User: The target is an HK97 gp10 family phage protein from Lactobacillaceae, possibly a single domain of it. Where does the 82-residue minibinder sit?

Target: MASLDEQLQHYFSQVKKKVPNKAQQQVITKAGADQLRDSYFQATKSKHYRYGRNTSHVKHLADAVVADDHDVDGYATGSSTVGFEKDPINHARIALFLNNGTVHIKGDHFIDTAIQSSKDKVLAAEYAKYKALTGGDPH

Starting binder: SLYVKIKFPFLFLFIEFMKKLTKEQKKLVKKLYKAFQRKDDGGLDDDDFTPEERSVKRAFKKFYKEFGKNSEYYEEFLKENV

This is the structural model for those sequences.
């Protein structure tokens, strides 16, 4: 029977072969991003939503939350991003002012809170997809 | 900026690797993991490690740098799944 250290060294050397490819990583991170998008949506709707506002020109901030298959620069790396749309209305800037505040308005950090409170849910969503793609039975 | 980048959590490979280990193997890997959380070199000369464990520690260093580093932010998740 191989010694404990030999068994572990073998396992360490095998782990790299199990790294998902970039396409699989993209699917996994998108699952996490969709969960975080939902958290952004709920926080924004709870804190910064006015029912009955005319939205014919500027939609509700909560409806401007997006989850994309690319990083902030649009580069496909297997990662995903969550944020607010910048066009046609720069909702990202609006959200930033509300979260961080200005010289005239105290920020409430509603997005910072949403990120922190959803951390485990995001990770769990990614893990479920990871297991489905790499560790579960194909259907 | 309120944009958040979601990267693939390489911690998942560590979790799946841990699930395949015996209780004795898990004990050593957890000891190694904590050693690298305290020090960048994993405390190679710490009295708590046998010569055999130090050999494993050197092999573990690369694994930790690629898959285990920054996992302290997911420590609660790790406890629940390992």
């Amino acid at each position: 029977m191989a010694s404990l250290d030999e068994q572990l060294q073998h396992y360490f050397s095998q782990v790299k072969k199990k790294v998902p490819n970039k396409a699989q990583q993209q699917v996994i991170t998108k699952a996490g991003a969709d969960q975080l998008r939902d958290s952004y949506f709920q926080a924004t709707k709870s804190k910064h939503y006015r029912y009955g506002r005319n939205t014919s020109h500027v939609k509700h901030l909560a409806d401007a939350v997006v989850a994309d298959d690319h990083d902030v620069d649009g580069y496909a790396t297997g990662s995903s991003t969550v944020g607010f749309e910048k066009d046609p209305i720069n909702h990202a800037r609006i959200a930033l002012f509300l979260n961080n505040g200005t010289v005239h308005i105290k920020g409430d950090h509603f997005i910072d809170t949403a990120i922190q409170s959803s951390k485990d849910k995001v990770l769990a969503a990614e893990y479920a997809k990871y297991k489905a793609l790499t560790g579960g039975d194909p259907h | 900026s309120l944009y958040v980048k979601i990267k693939f959590p390489f911690l998942f490979l560590f979790i799946e690797f841990m699930k395949k280990l015996t209780k004795e193997q898990k004990k050593l890997v957890k000891k190694l993991y904590k050693a690298f959380q305290r020090k960048d070199d994993g405390g190679l000369d710490d009295d708590d490690f046998t010569p055999e464990e130090r050999s494993v520690k050197r092999a573990f260093k690369k694994f930790y740098k690629e898959f285990g580093k920054n996992s302290e932010y997911y420590e609660e998740f790790l406890k629940e799944n390992v």

Reply: It lies across several target helices and pairs a short strand with target S80 and V82. Every structure and outcome here is a prediction, with no experimental measurement behind it.

User: Do the binder swaps L2I, F8Y, F10L and Y74M weaken the interaction?

Reply: Yes, the predicted interaction weakens greatly. Binder L2 originally nestles against target A95, L96 and I111, and binder F8 against target P20, I28 and Y130. The variant cannot be placed reliably, so no single swap takes the blame.

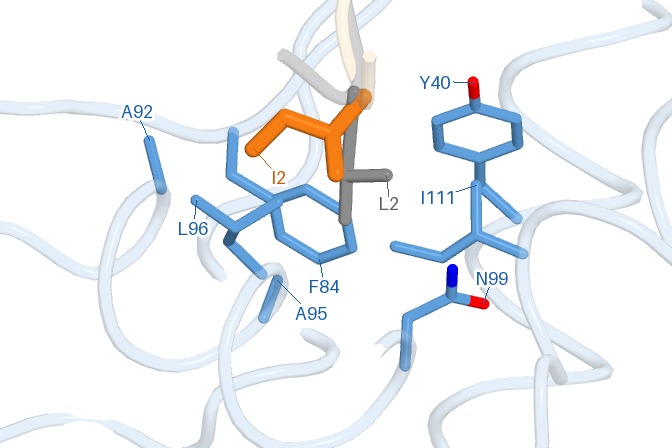
Binder L2I near target A95, L96 and I111, with the old side chain gray, the new one orange and target residues blue. Dashes in these pictures mark polar contacts in a single prediction; a bond that most other predictions lack is treated as absent in the text.

User: If L2E, E16F, L28S and F63V were made, would binding suffer?

Reply: Yes, predicted binding would suffer. Binder E2 trades a largely hydrophobic site for a salt bridge with target K86, and F16 loses the hydrogen bond to target Y127. The smaller S28 releases target L4 and L8, and V63 releases target V15, so lost packing may contribute.

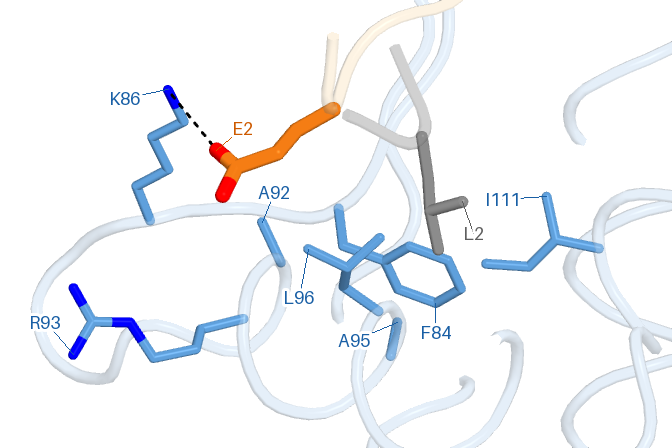
Binder L2E near target K86, A92 and L96.

User: Does I15N push affinity up or down?

Reply: Down, in the prediction. Isoleucine rests against target Y127, whereas asparagine finds no lasting partner, and binder E16 and K19 lose their hydrogen bonds to that tyrosine. Nonpolar support probably helps position the ring.

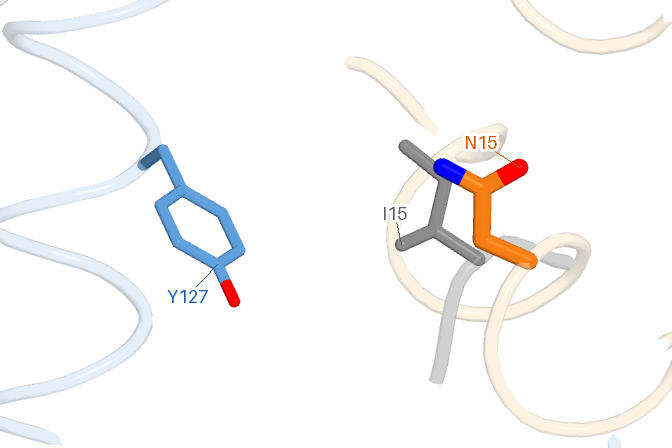
Binder I15N beside target Y127.

User: Does F8P weaken the interaction?

Reply: Yes, severely in the model, leaving no trustworthy arrangement. Proline probably cannot fill the space phenylalanine occupies among target P20, Q25, I28 and Y130, and it also constrains the binder's loop.

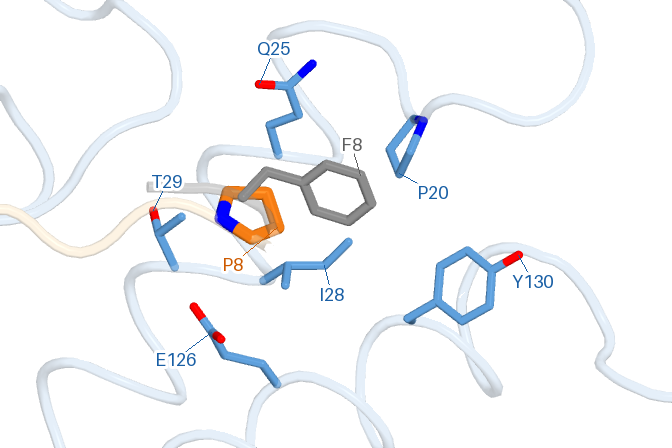
Binder F8P among target P20, Q25, I28 and Y130.

User: Would binding suffer with L2M, Y3H, P9I and E16Y?

Reply: Yes, predicted binding would suffer badly. Beforehand, binder Y3 hydrogen-bonds to the target F84 backbone, and P9 touches target L123 and E126. The new placement is too uncertain to show which contacts fail.

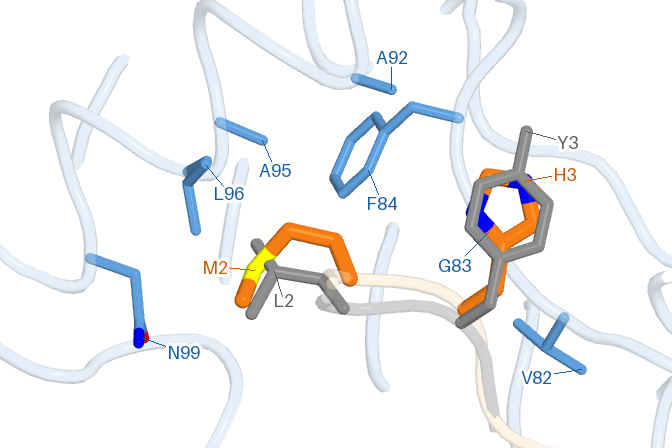
Binder L2M and Y3H near target G83, F84 and L96.

User: Which way do F8E, F12Y, K62M and Y74I move affinity?

Reply: Far down, as computed, with no dependable complex. Putting a charge into binder F8's mostly nonpolar site is a plausible cause, though this trial does not isolate it.

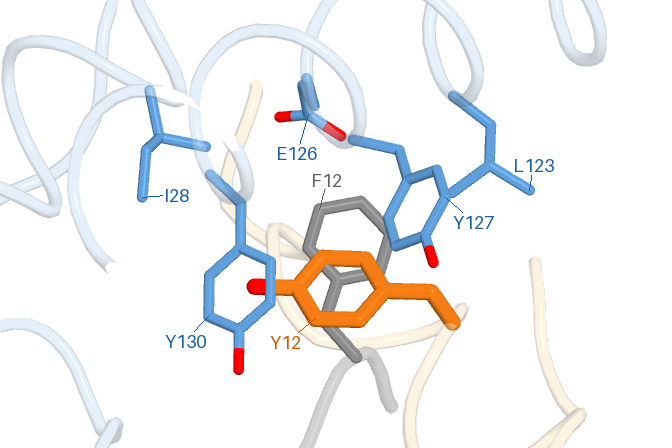
Binder F12Y near target L123, E126, Y127 and Y130.

User: Do L2F, F10Q, F12Y and K19D loosen the interaction?

Reply: Yes, the modelled interaction weakens. Binder F2 keeps leucine's partners, but Q10 loses target V19, Y12 loses target E126 and Y130, and D19 drops the hydrogen bond to target Y127. Any of these could matter.

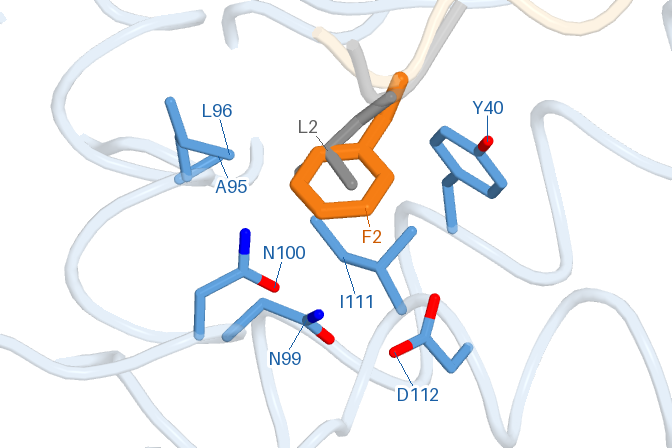
Binder L2F near target Y40, L96, N99 and I111.

User: If Y3W, K5E, A59M and K79D were made, would binding suffer?

Reply: No, predicted binding would improve greatly, and this becomes the working design. Binder W3 spreads its larger ring over target V66 and T81 through F84. E5 gives up a salt bridge with target D71, now a like-charged neighbour, but hydrogen-bonds to target S79. M59 reaches target L8, while binder position 79 stays off the interface. Broader packing may explain the gain, but no swap is tested alone.

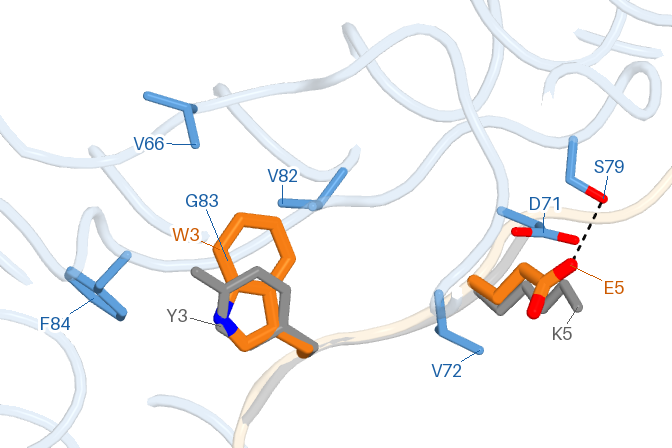
Binder Y3W and K5E near target V66, D71, S79 and F84.

User: From there, do F12L, L13F, E16W and V56W push affinity up or down?

Reply: Sharply down, by prediction. In the binder's first helix, F12 lies against target L123, E126, Y127 and Y130, and leucine holds none of them. The new tryptophan contacts apparently cannot compensate.

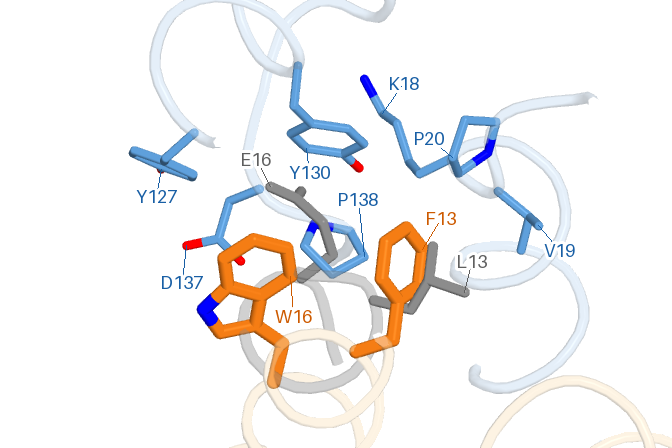
Binder L13F and E16W near target K18, V19, Y127 and P138.

User: Do V4F, K20D, Y73D and Y74M weaken the interaction?

Reply: Yes, the computed interaction is far weaker. Binder F4 retains the strand pairing, but D20 loses a hydrogen bond to target Q14. Replacing the loop tyrosines also removes packing against target K119 and L123, which may add to the loss.

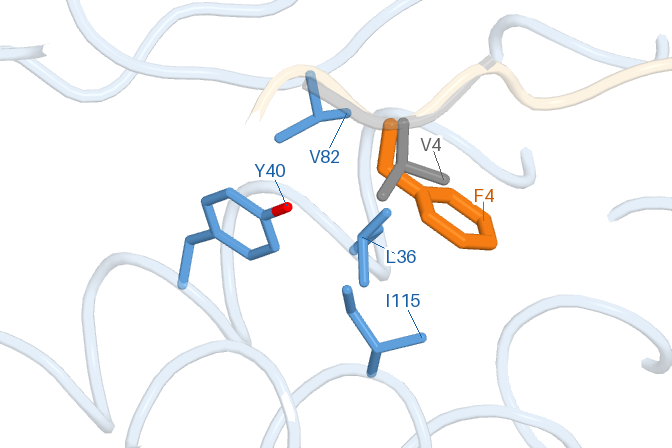
Binder V4F near target L36, V82 and I115.

User: Would binding suffer under L13I, I15V, M59Q and F77A?

Reply: Yes, it is expected to suffer heavily. Alanine cannot reach target L123 and Y127 as binder F77 does, and I13 loses target V15. Thinner hydrophobic packing is a likely reason.

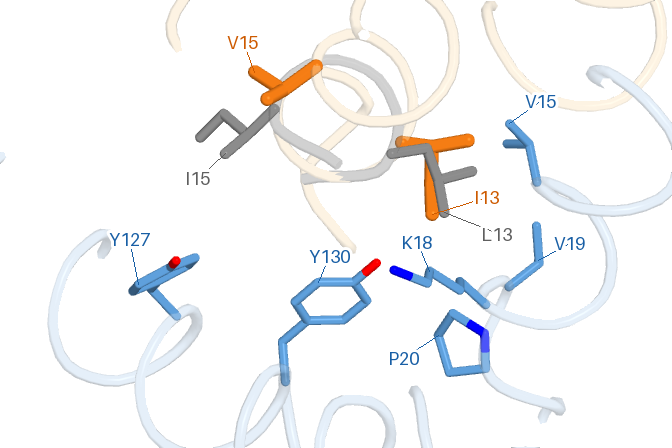
Binder L13I and I15V near target V15, V19, Y127 and Y130.

User: Do F17M, E52R, V56W and F63W raise or lower affinity?

Reply: They lower predicted affinity. Binder M17 keeps target F12 and V15 but loses target L8 and Y11, and binder R58's salt bridge with target D5 disappears. Both tryptophans add contacts, seemingly not enough.

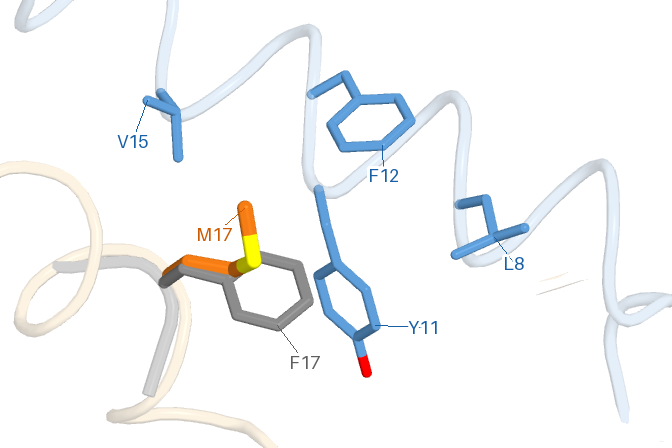
Binder F17M beside target L8, Y11, F12 and V15.

User: Does F77R weaken the interaction?

Reply: Yes, the model has it weakening. Arginine, in the binder's fourth helix, forms a salt bridge with target D120 and still touches target L123, but leaves target Y127. Aromatic packing seems more valuable here than the charge pair.

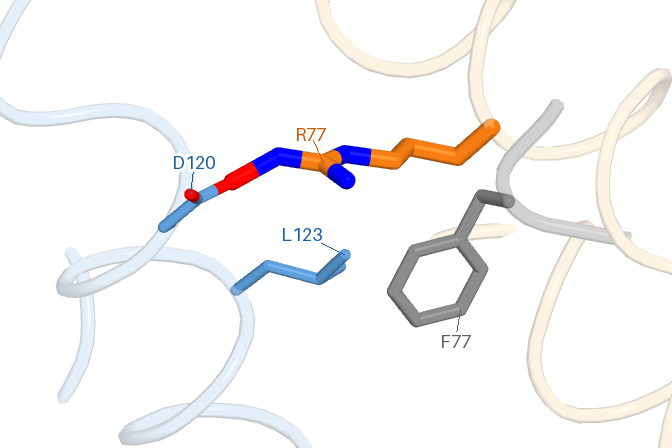
Binder F77R near target D120 and L123, with the old binder overlaid on the new pose.

User: If W3H, I6L, K20Y and K62Q were made, would binding suffer?

Reply: No, predicted binding would hold about steady, so the working design stays. Binder H3 covers less of the target's strands, L6 shifts toward target G32, Y20 adds target V15, and Q62 hydrogen-bonds to target Q9. Gains and losses may cancel.

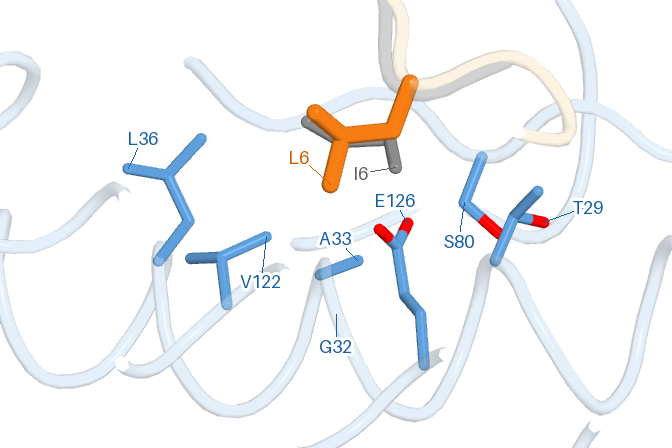
Binder I6L near target T29, G32, A33 and L36.

User: Does I6L alone push affinity up or down?

Reply: Up, as predicted, and it joins the working design. Leucine keeps the backbone hydrogen bond with target S80 and exchanges target T29 and V122 for G32. Its shape may fit better against the helix at that glycine. This suggests the previous trial's other swaps together offset its benefit.

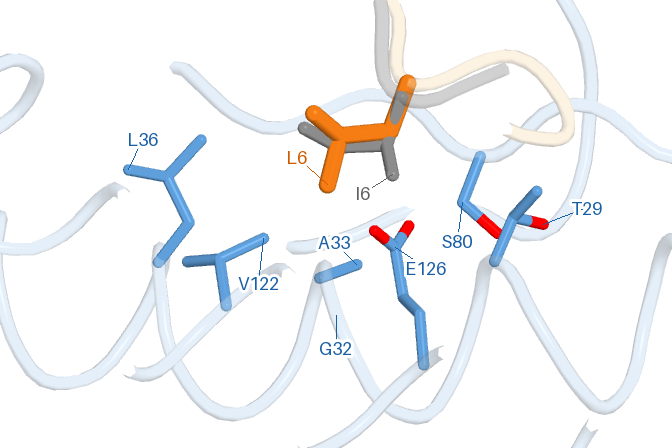
Binder I6L near target G32, L36, S80 and V122.

User: Do S1E, L6I, F17E and R58E weaken the interaction?

Reply: Yes, greatly in the prediction. L6I undoes the preceding gain, and binder E58 loses the salt bridge with target D5. Binder E17 pairs with target K18 but leaves target F12, placing a charge on a surface that probably prefers a ring.

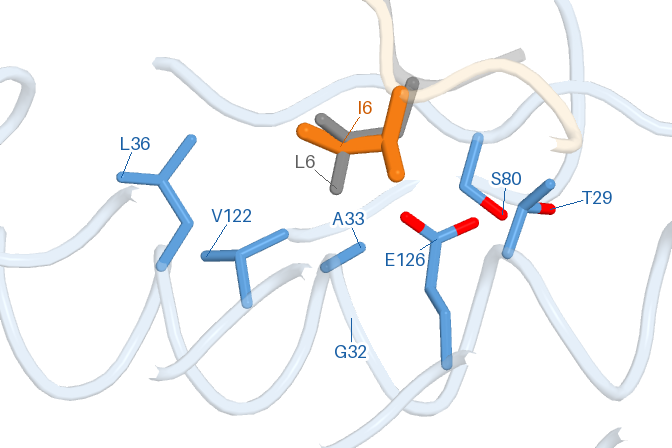
Binder L6I near target T29, A33, V122 and E126.

User: Would binding suffer with L6V, P9V, L13I and E72P?

Reply: Yes, modelled binding would fall steeply. Binder V6 stays paired with the target strand but loses target L36, V9 only grazes target L123 and E126, and P72 forfeits a salt bridge with target K119. Their effects cannot be separated.

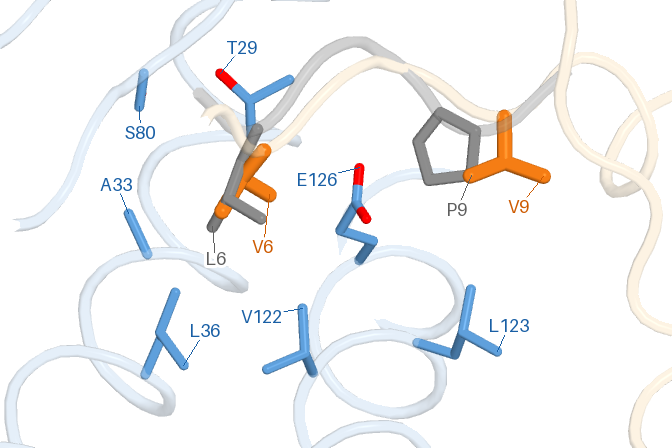
Binder L6V and P9V near target A33, L36, L123 and E126.

User: Which design comes out best?

Reply: The one carrying Y3W, K5E, I6L, A59M and K79D, which is predicted to bind far better than the start, with a confidently modelled interface.

Final binder: SLWVELKFPFLFLFIEFMKKLTKEQKKLVKKLYKAFQRKDDGGLDDDDFTPEERSVKRMFKKFYKEFGKNSEYYEEFLDENV

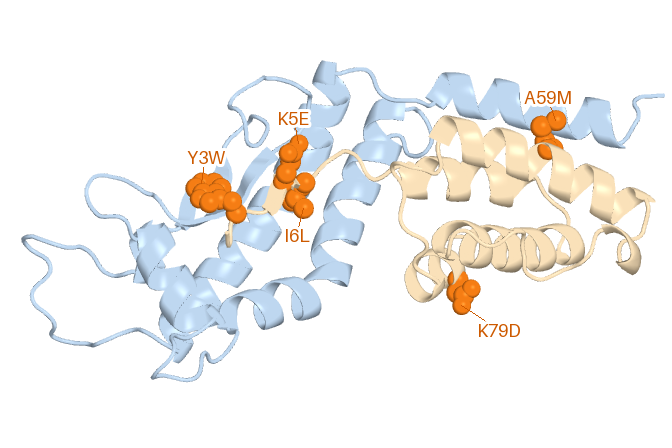
The final complex, with the target pale blue, the binder pale orange and side chains that differ from the start as orange spheres.

User: What does this target want from a binder?

Reply: The predictions favor a strand paired with target S80 and V82, with nonpolar binder residues at positions 2 and 4 and leucine at 6. Binder W3, E5 and M59 belong to a favorable set of swaps, though their individual worth is unknown.

Single swaps support phenylalanine at binder position 8, against target I28 and Y130, and hydrophobic I15 and F77, against target Y127. Grouped swaps suggest, less firmly, keeping binder F12, F17 and Y74 aromatic, along with the salt bridges from binder R58 and E72 to target D5 and K119.

The predictions disfavor proline at binder position 8 and small, polar or charged replacements at the hydrophobic contacts, even when a new salt bridge forms.